Designing a nanobody against a cupin domain-containing protein

One serine, on a strand of this cupin domain-containing protein, formed hydrogen bonds with all three binding loops (CDRs) of the starting nanobody. Nothing here was measured experimentally: structures and binding effects alike were computed.

Target sequence: MIKIEEMSEGPLVKDLKALAEFAQDAIVSKVFLDRPAVNMTLFCMSRGQSLSEHTASKPAAIHVLQGRGVIHLGEEKYDATAGTWVYMPKDQRHAIDAAEDMVFLLTLFKQG

Starting nanobody: EVQLVESGGGLVQAGGSLRLSCVASGIDVEFNDLAWYRQPPGNERDWVATIGIMYTSYADSVKGRFTVSRDNAKNTLYLQMNSLEPEDTATYYCWDKYRKIWGQGTLVTVSS

The two are predicted to dock like this:
Amino acid sequence: MIKIEEMSEGPLVKDLKALAEFAQDAIVSKVFLDRPAVNMTLFCMSRGQSLSEHTASKPAAIHVLQGRGVIHLGEEKYDATAGTWVYMPKDQRHAIDAAEDMVFLLTLFKQG
Amino acid sequence: EVQLVESGGGLVQAGGSLRLSCVASGIDVEFNDLAWYRQPPGNERDWVATIGIMYTSYADSVKGRFTVSRDNAKNTLYLQMNSLEPEDTATYYCWDKYRKIWGQGTLVTVSS
Repeated sequence: MIKIEEMSEGPLVKDLKALAEFAQDAIVSKVFLDRPAVNMTLFCMSRGQSLSEHTASKPAAIHVLQGRGVIHLGEEKYDATAGTWVYMPKDQRHAIDAAEDMVFLLTLFKQG
Repeated sequence: EVQLVESGGGLVQAGGSLRLSCVASGIDVEFNDLAWYRQPPGNERDWVATIGIMYTSYADSVKGRFTVSRDNAKNTLYLQMNSLEPEDTATYYCWDKYRKIWGQGTLVTVSS
């Protein structure tokens, strides 16, 4: 029996390296925390994949954990590598291109 | 309590169109990876489409004919189905990937 993760308000410990998963020529995303104040999603982008321009209704942060790519913020382009951290106010236009297999953490701040 | 409720199924002629809805409660459709699956009579559930926080993806069998979208204000996921074929006959289910929660399903019958 596969255990379904319960919605809980308590602490959570996750090994993001173990959670990371790539698929050939694809983007894999995994929401691993969704609470009233915060949503956190791990993204694994295979080399050459792109996330098209998007906005979110809440402020967000991107934290690149592995690999490299280009993060677009409006009309500006930023090279991104492990350790790159980006804050985006709500409605910030953004897009991401993976130059290598790339892992990043997306944090959405749901309360404003 | 998280609930997903599908609607919009019905009988439609081959070549026709139909739009399914999945109304979510207890989660935000904007901040979660949600998917449509379908179960043809007597068969297993097959993945149809995913709408993630920053991306959409489609099974090869529906690309170009089906479009997944969401309305964040109504907390509703949609599946627009065009150029329907008898092989699209199935019960269609909305799926929350994080919580492993299914809706009750809505039946689509495509007649020749």

Numbering ran sequentially along each chain, without an antibody scheme. Each round made replacements in the parent, the best nanobody up to that point.

Round 1. D28E+T56S changed a CDR1 aspartate that formed a salt bridge with target K110 and a CDR2 threonine without steady contact. The pair appeared beneficial to predicted binding and became the parent. E28 kept the bridge, although it lay near the like-charged target D34, and S56 made no steady contact. Glutamate's longer reach may have helped, but neither replacement was tested alone.

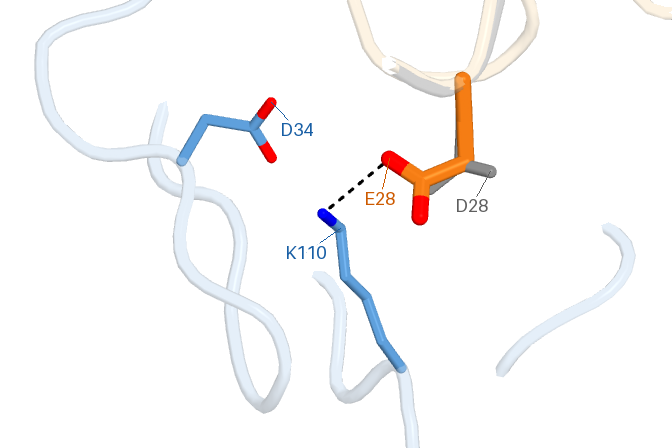
D28E beside target D34 and K110, with the old side chain gray, the new one orange and target residues blue. These views use one predicted model apiece and draw its polar contacts as dashes; the description keeps to bonds found in a majority of the models.

Round 2. F31M replaced a CDR1 ring that lay against target N39, K58, L108 and K110, while its backbone hydrogen-bonded to N39. The computed verdict was strongly detrimental, and the parent stayed. The variant could not be placed reliably on the target. Flexible methionine probably could not supply the broad, rigid surface of a ring.

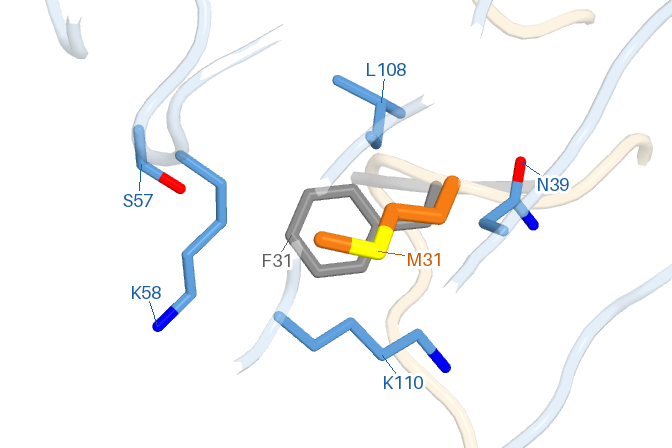
F31M with target N39, K58, L108 and K110.

Round 3. Y55F+Y98L altered two tyrosines: Y55 in CDR2 touched and hydrogen-bonded to target S29, and Y98 in CDR3 covered target V31, F32, L33 and D34. The variant performed like the parent in the predictions and was not kept. F55 lost the hydrogen bond but touched target I27, S29, F43 and L51, while L98 reached only V31 and F32. Nonpolar gains may have balanced the losses.

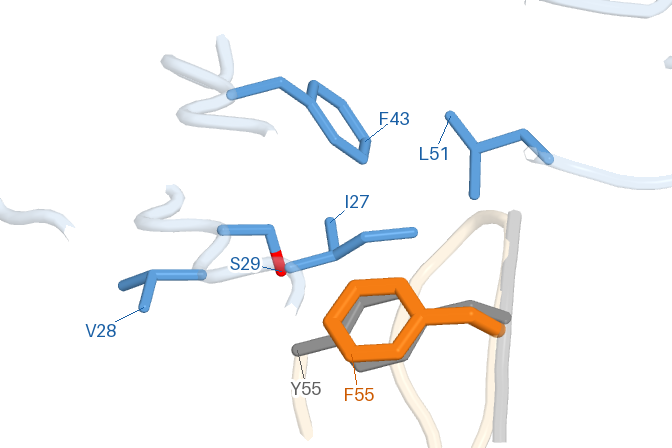
Y55F with target I27, S29, F43 and L51.

Round 4. D33N+Y98L changed the CDR1 aspartate hydrogen-bonded to target S29, along with the tyrosine covering target V31 to D34. Modelled binding was weaker than the parent's, and the pair was dropped. N33 bonded to both the side chain and backbone of S29, but L98 touched only V31. Binder M54 gained target H54, while binder I53 lost target T41 and binder K97 lost its bond to the S29 backbone. Together, the losses plausibly outweighed the gains.

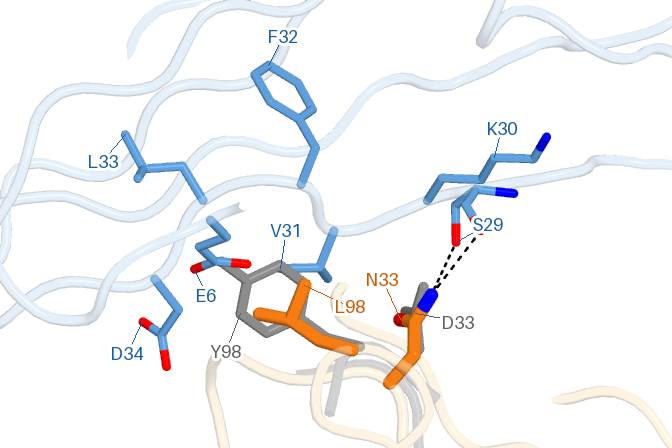
D33N+Y98L with target S29 and V31 to D34.

Round 5. E28D+F31Y shortened the acid paired with target K110 and added a hydroxyl to the ring beside target N39, K58, L108 and K110. The result was a predicted regression from the parent, which was retained. Y31 preserved the ring's contacts, whereas D28 only grazed K110. The lost salt bridge offered one explanation, although aspartate had made it in the starting design and the hydroxyl may also have mattered.

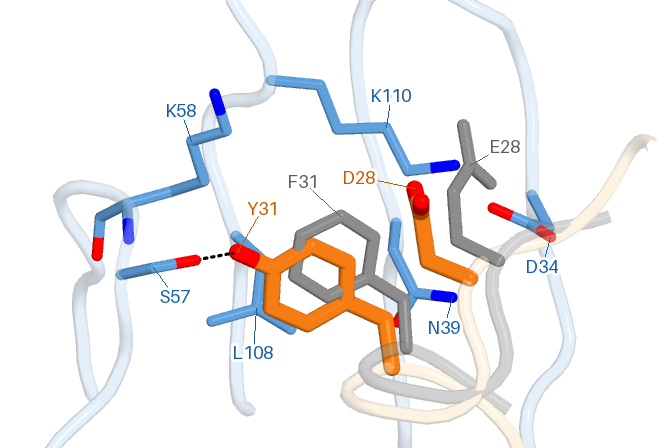
E28D+F31Y with target D34, N39, K58, L108 and K110.

Round 6. D33N+K100N neutralized the aspartate bonded to target S29 and a CDR3 lysine with no steady partner. The variant was expected to bind on par with the parent and was set aside. N33 again bonded twice to S29, and binder M54 gained target H54, but binder K97 lost the S29 backbone. N100 made no steady contact. The gains and loss may have cancelled.

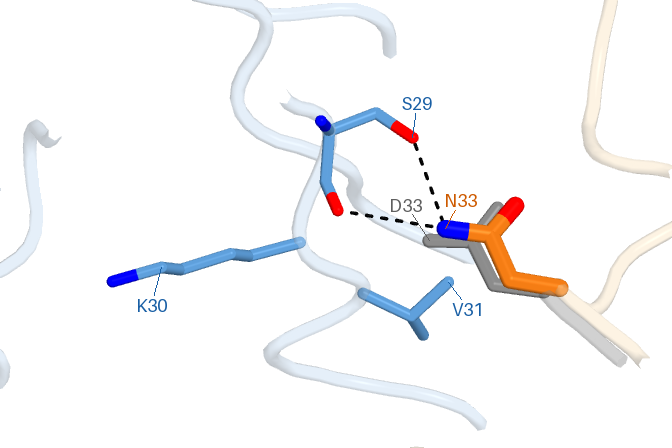
D33N with target S29, K30 and V31.

Round 7. N32Q+D33P replaced CDR1 neighbors that hydrogen-bonded to target D34 and S29, respectively. The pair appeared highly detrimental to predicted binding and was discarded. No dependable complex emerged. Proline restricts the backbone and lacks a polar side chain, while glutamine extends the amide, so either could have disturbed the loop.

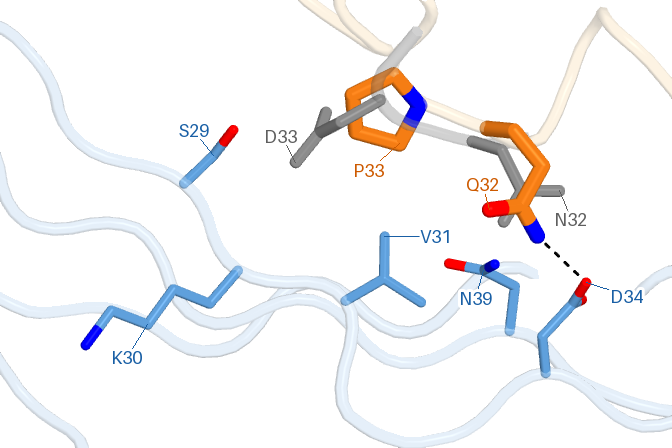
N32Q+D33P with target S29, V31, D34 and N39.

Round 8. F31Q+Y55S exchanged the ring against target N39, K58, L108 and K110, and the ring at target S29, for polar side chains. The computed verdict was severely detrimental, leaving the parent unchanged. The binding position became uncertain. Losing aromatic surface in two loops was a likely cause, though the shares could not be separated.

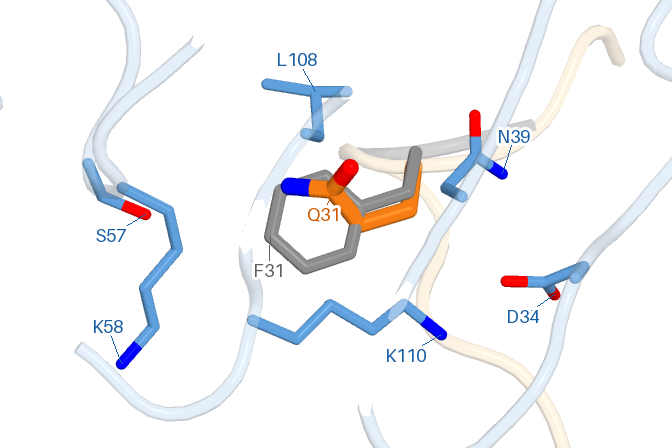
F31Q, laid onto the parent's pose, with target N39, K58, L108 and K110.

Round 9. Y55G+Y98F removed the side chain at target S29 and the hydroxyl from the ring along target V31 to D34. The variant greatly underperformed the parent in the predictions and was rejected. Its placement was unreliable. Since position 98 had accommodated leucine in round 3, glycine was the likelier cause, removing a ring and loosening CDR2.

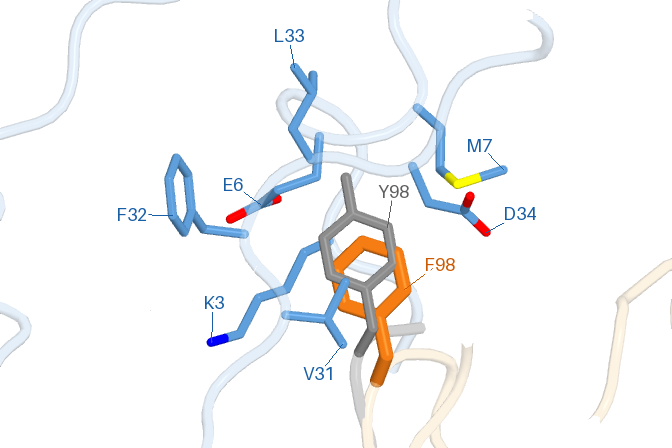
Y98F with target V31, F32, L33 and D34.

Round 10. E30S+D33Q changed the CDR1 glutamate hydrogen-bonded to the side chain and backbone of target S57, plus the aspartate at target S29. Predicted binding was far weaker than the parent's, so neither was kept. The model found no convincing arrangement. Hydrogen bonds depend on distance, and serine may have been too short or glutamine too long.

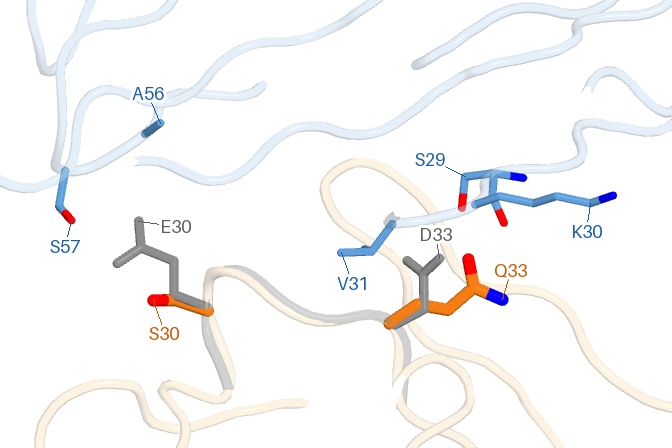
E30S+D33Q, laid onto the parent's pose, with target S29 and S57.

Round 11. Y98E put an acid in place of the ring covering target V31, F32, L33 and D34. This was a large computed regression, and the parent stood. No trustworthy pose was obtained. A carboxylate probably suited neither the three nonpolar residues nor the negative charge of D34.

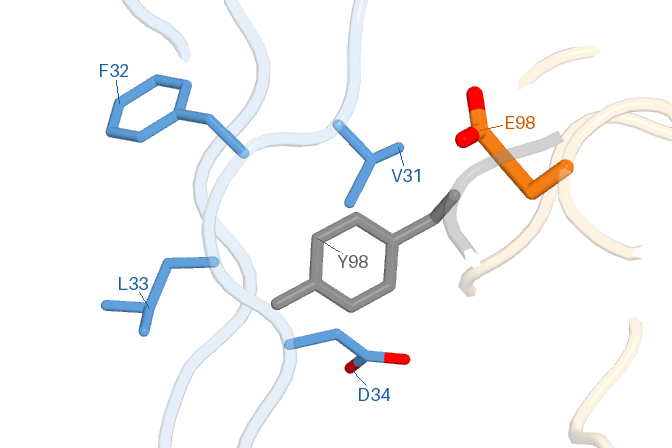
Y98E with target V31 to D34.

Round 12. D33N+K97E neutralized the aspartate at target S29 and reversed the charge of the CDR3 lysine bonded to that serine's backbone. The variant was expected to bind more strongly and became the parent. N33 made both bonds to S29, while E97 only brushed target S29, K30 and V31. Binder M54 gained target H54, and binder I53 lost target L108. Comparison with round 6 suggested a role for K97E, perhaps by easing repulsion from K30, but it was never isolated and the contacts did not settle the reason.

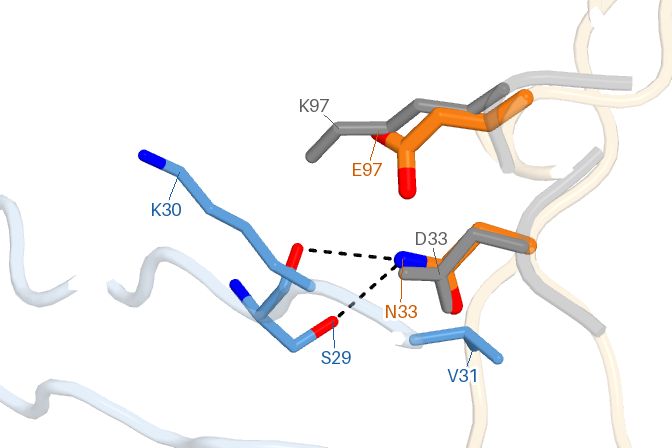
D33N+K97E with target S29, K30 and V31.

Round 13. Y55F removed the hydroxyl from a tyrosine that now touched target S29, F43 and L51 and hydrogen-bonded to S29. It appeared inconsequential for predicted binding and was not adopted. F55 touched only S29, and binder R99 lost a contact with target M7. The hydroxyl thus seemed dispensable, although the contacts did not explain why these losses cost so little.

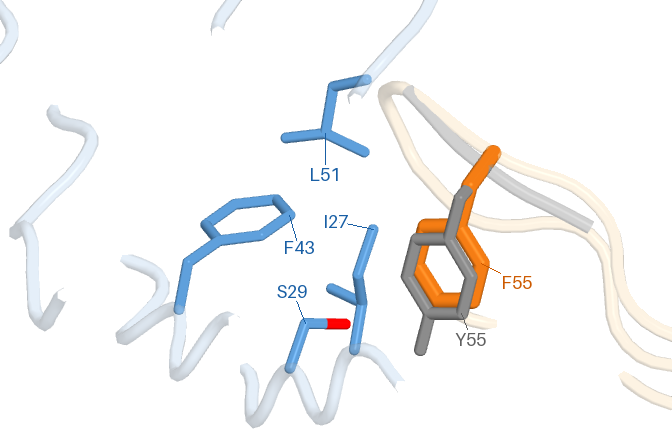
Y55F with target I27, S29, F43 and L51.

Round 14. N33Y+Y98P replaced the amide bonded twice to target S29 and the ring along target V31 to D34. The computed verdict was heavily detrimental, and the parent remained. The complex could not be modelled with confidence. Tyrosine may have crowded the serine, while proline would have removed ring contacts and constrained CDR3.

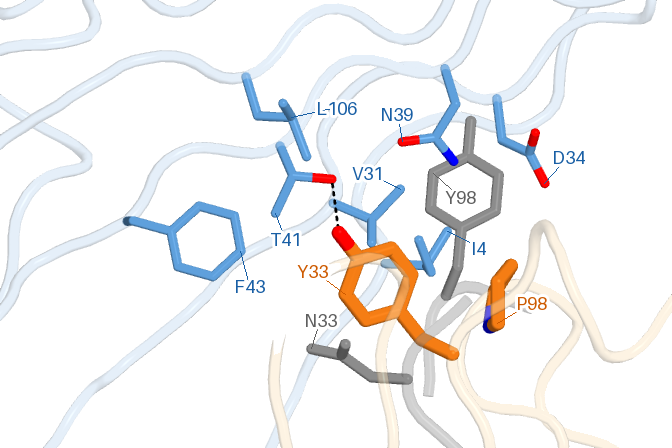
N33Y+Y98P with target V31, D34, T41 and F43.

Round 15. N32T+M54T changed the amide bonded to target D34 and the CDR2 methionine resting against target F43, L51 and H54. The variant fell far below the parent in predicted binding and was dropped. It had no well-defined pose. Short, branched threonine may have failed to reach D34, to fill the largely nonpolar hollow, or both.

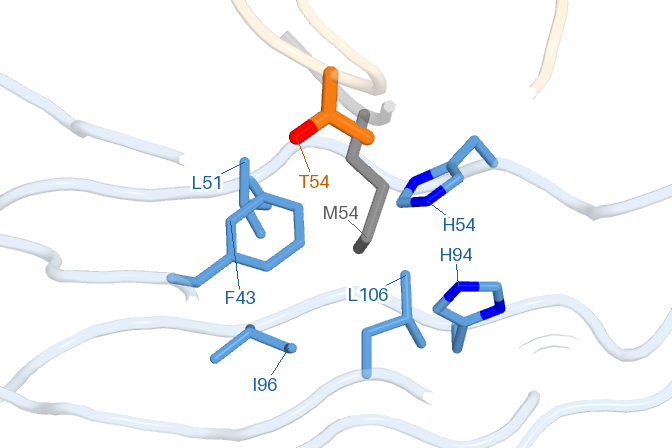
M54T with target F43, L51, H54 and H94.

Round 16. G52A added a methyl group at a CDR2 position without steady target contact. Modelled binding was stronger, and the variant became the parent. A52 only skimmed target S29, but binder Y55 gained contact with target I27 and a hydrogen bond to the S29 backbone, while binder R99 lost target M7. Alanine probably acted indirectly, steadying the loop and seating the tyrosine.

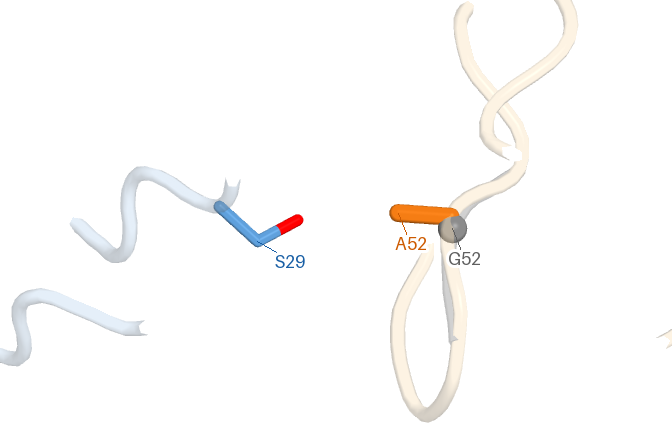
G52A beside target S29.

Round 17. E30M+Y55G removed the carboxylate bonded to target S57 and the tyrosine that touched target I27, F43 and L51 and bonded twice to S29. The result was a steep predicted regression, and the parent was kept. No credible placement was found. Methionine could not reproduce the acid's hydrogen bonds, nor glycine the ring's contacts, so either loss might have been responsible.

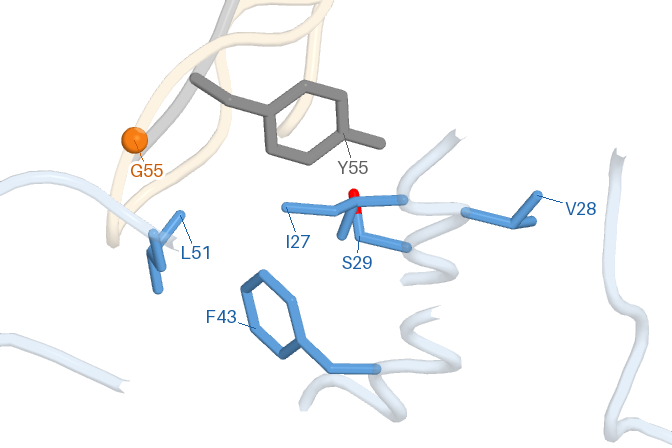
Y55G with target I27, S29, F43 and L51.

The best design came from round 16 and carried D28E+D33N+G52A+T56S+K97E. Its predicted binding was far better than the starting design's, and its interface was modelled with confidence.

Final nanobody: EVQLVESGGGLVQAGGSLRLSCVASGIEVEFNNLAWYRQPPGNERDWVATIAIMYSSYADSVKGRFTVSRDNAKNTLYLQMNSLEPEDTATYYCWDEYRKIWGQGTLVTVSS

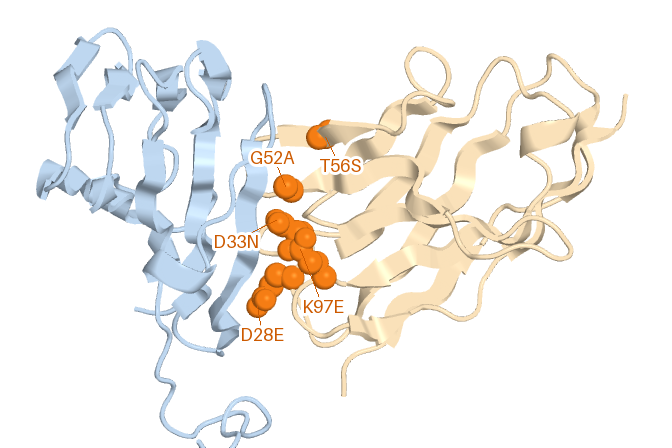
The final complex, with the target pale blue, the binder pale orange and side chains that differ from the start as orange spheres.

For this target, the predictions favored three nanobody rings: phenylalanine at 31 against target N39, K58, L108 and K110; tyrosine or phenylalanine at 55 beside target S29; and tyrosine at 98 along target V31 to D34, where leucine was tolerated in only one of two pairings. Binder I53 and M54 supplied nonpolar contact around target F43, and alanine was preferred to glycine at 52.

The favored design also matched polar partners, with binder E28 meeting target K110, binder E30 meeting target S57, binder N32 and R99 meeting target D34, and binder N33 meeting target S29. Its E97 and S56 were supported only in combination. The predictions argued against methionine at 31 and an acid at 98. On evidence from paired replacements alone, they also discouraged losing the ring at 55 or the acid at 30, shortening M54, changing N32, and placing proline at 98 or proline or longer side chains at 33.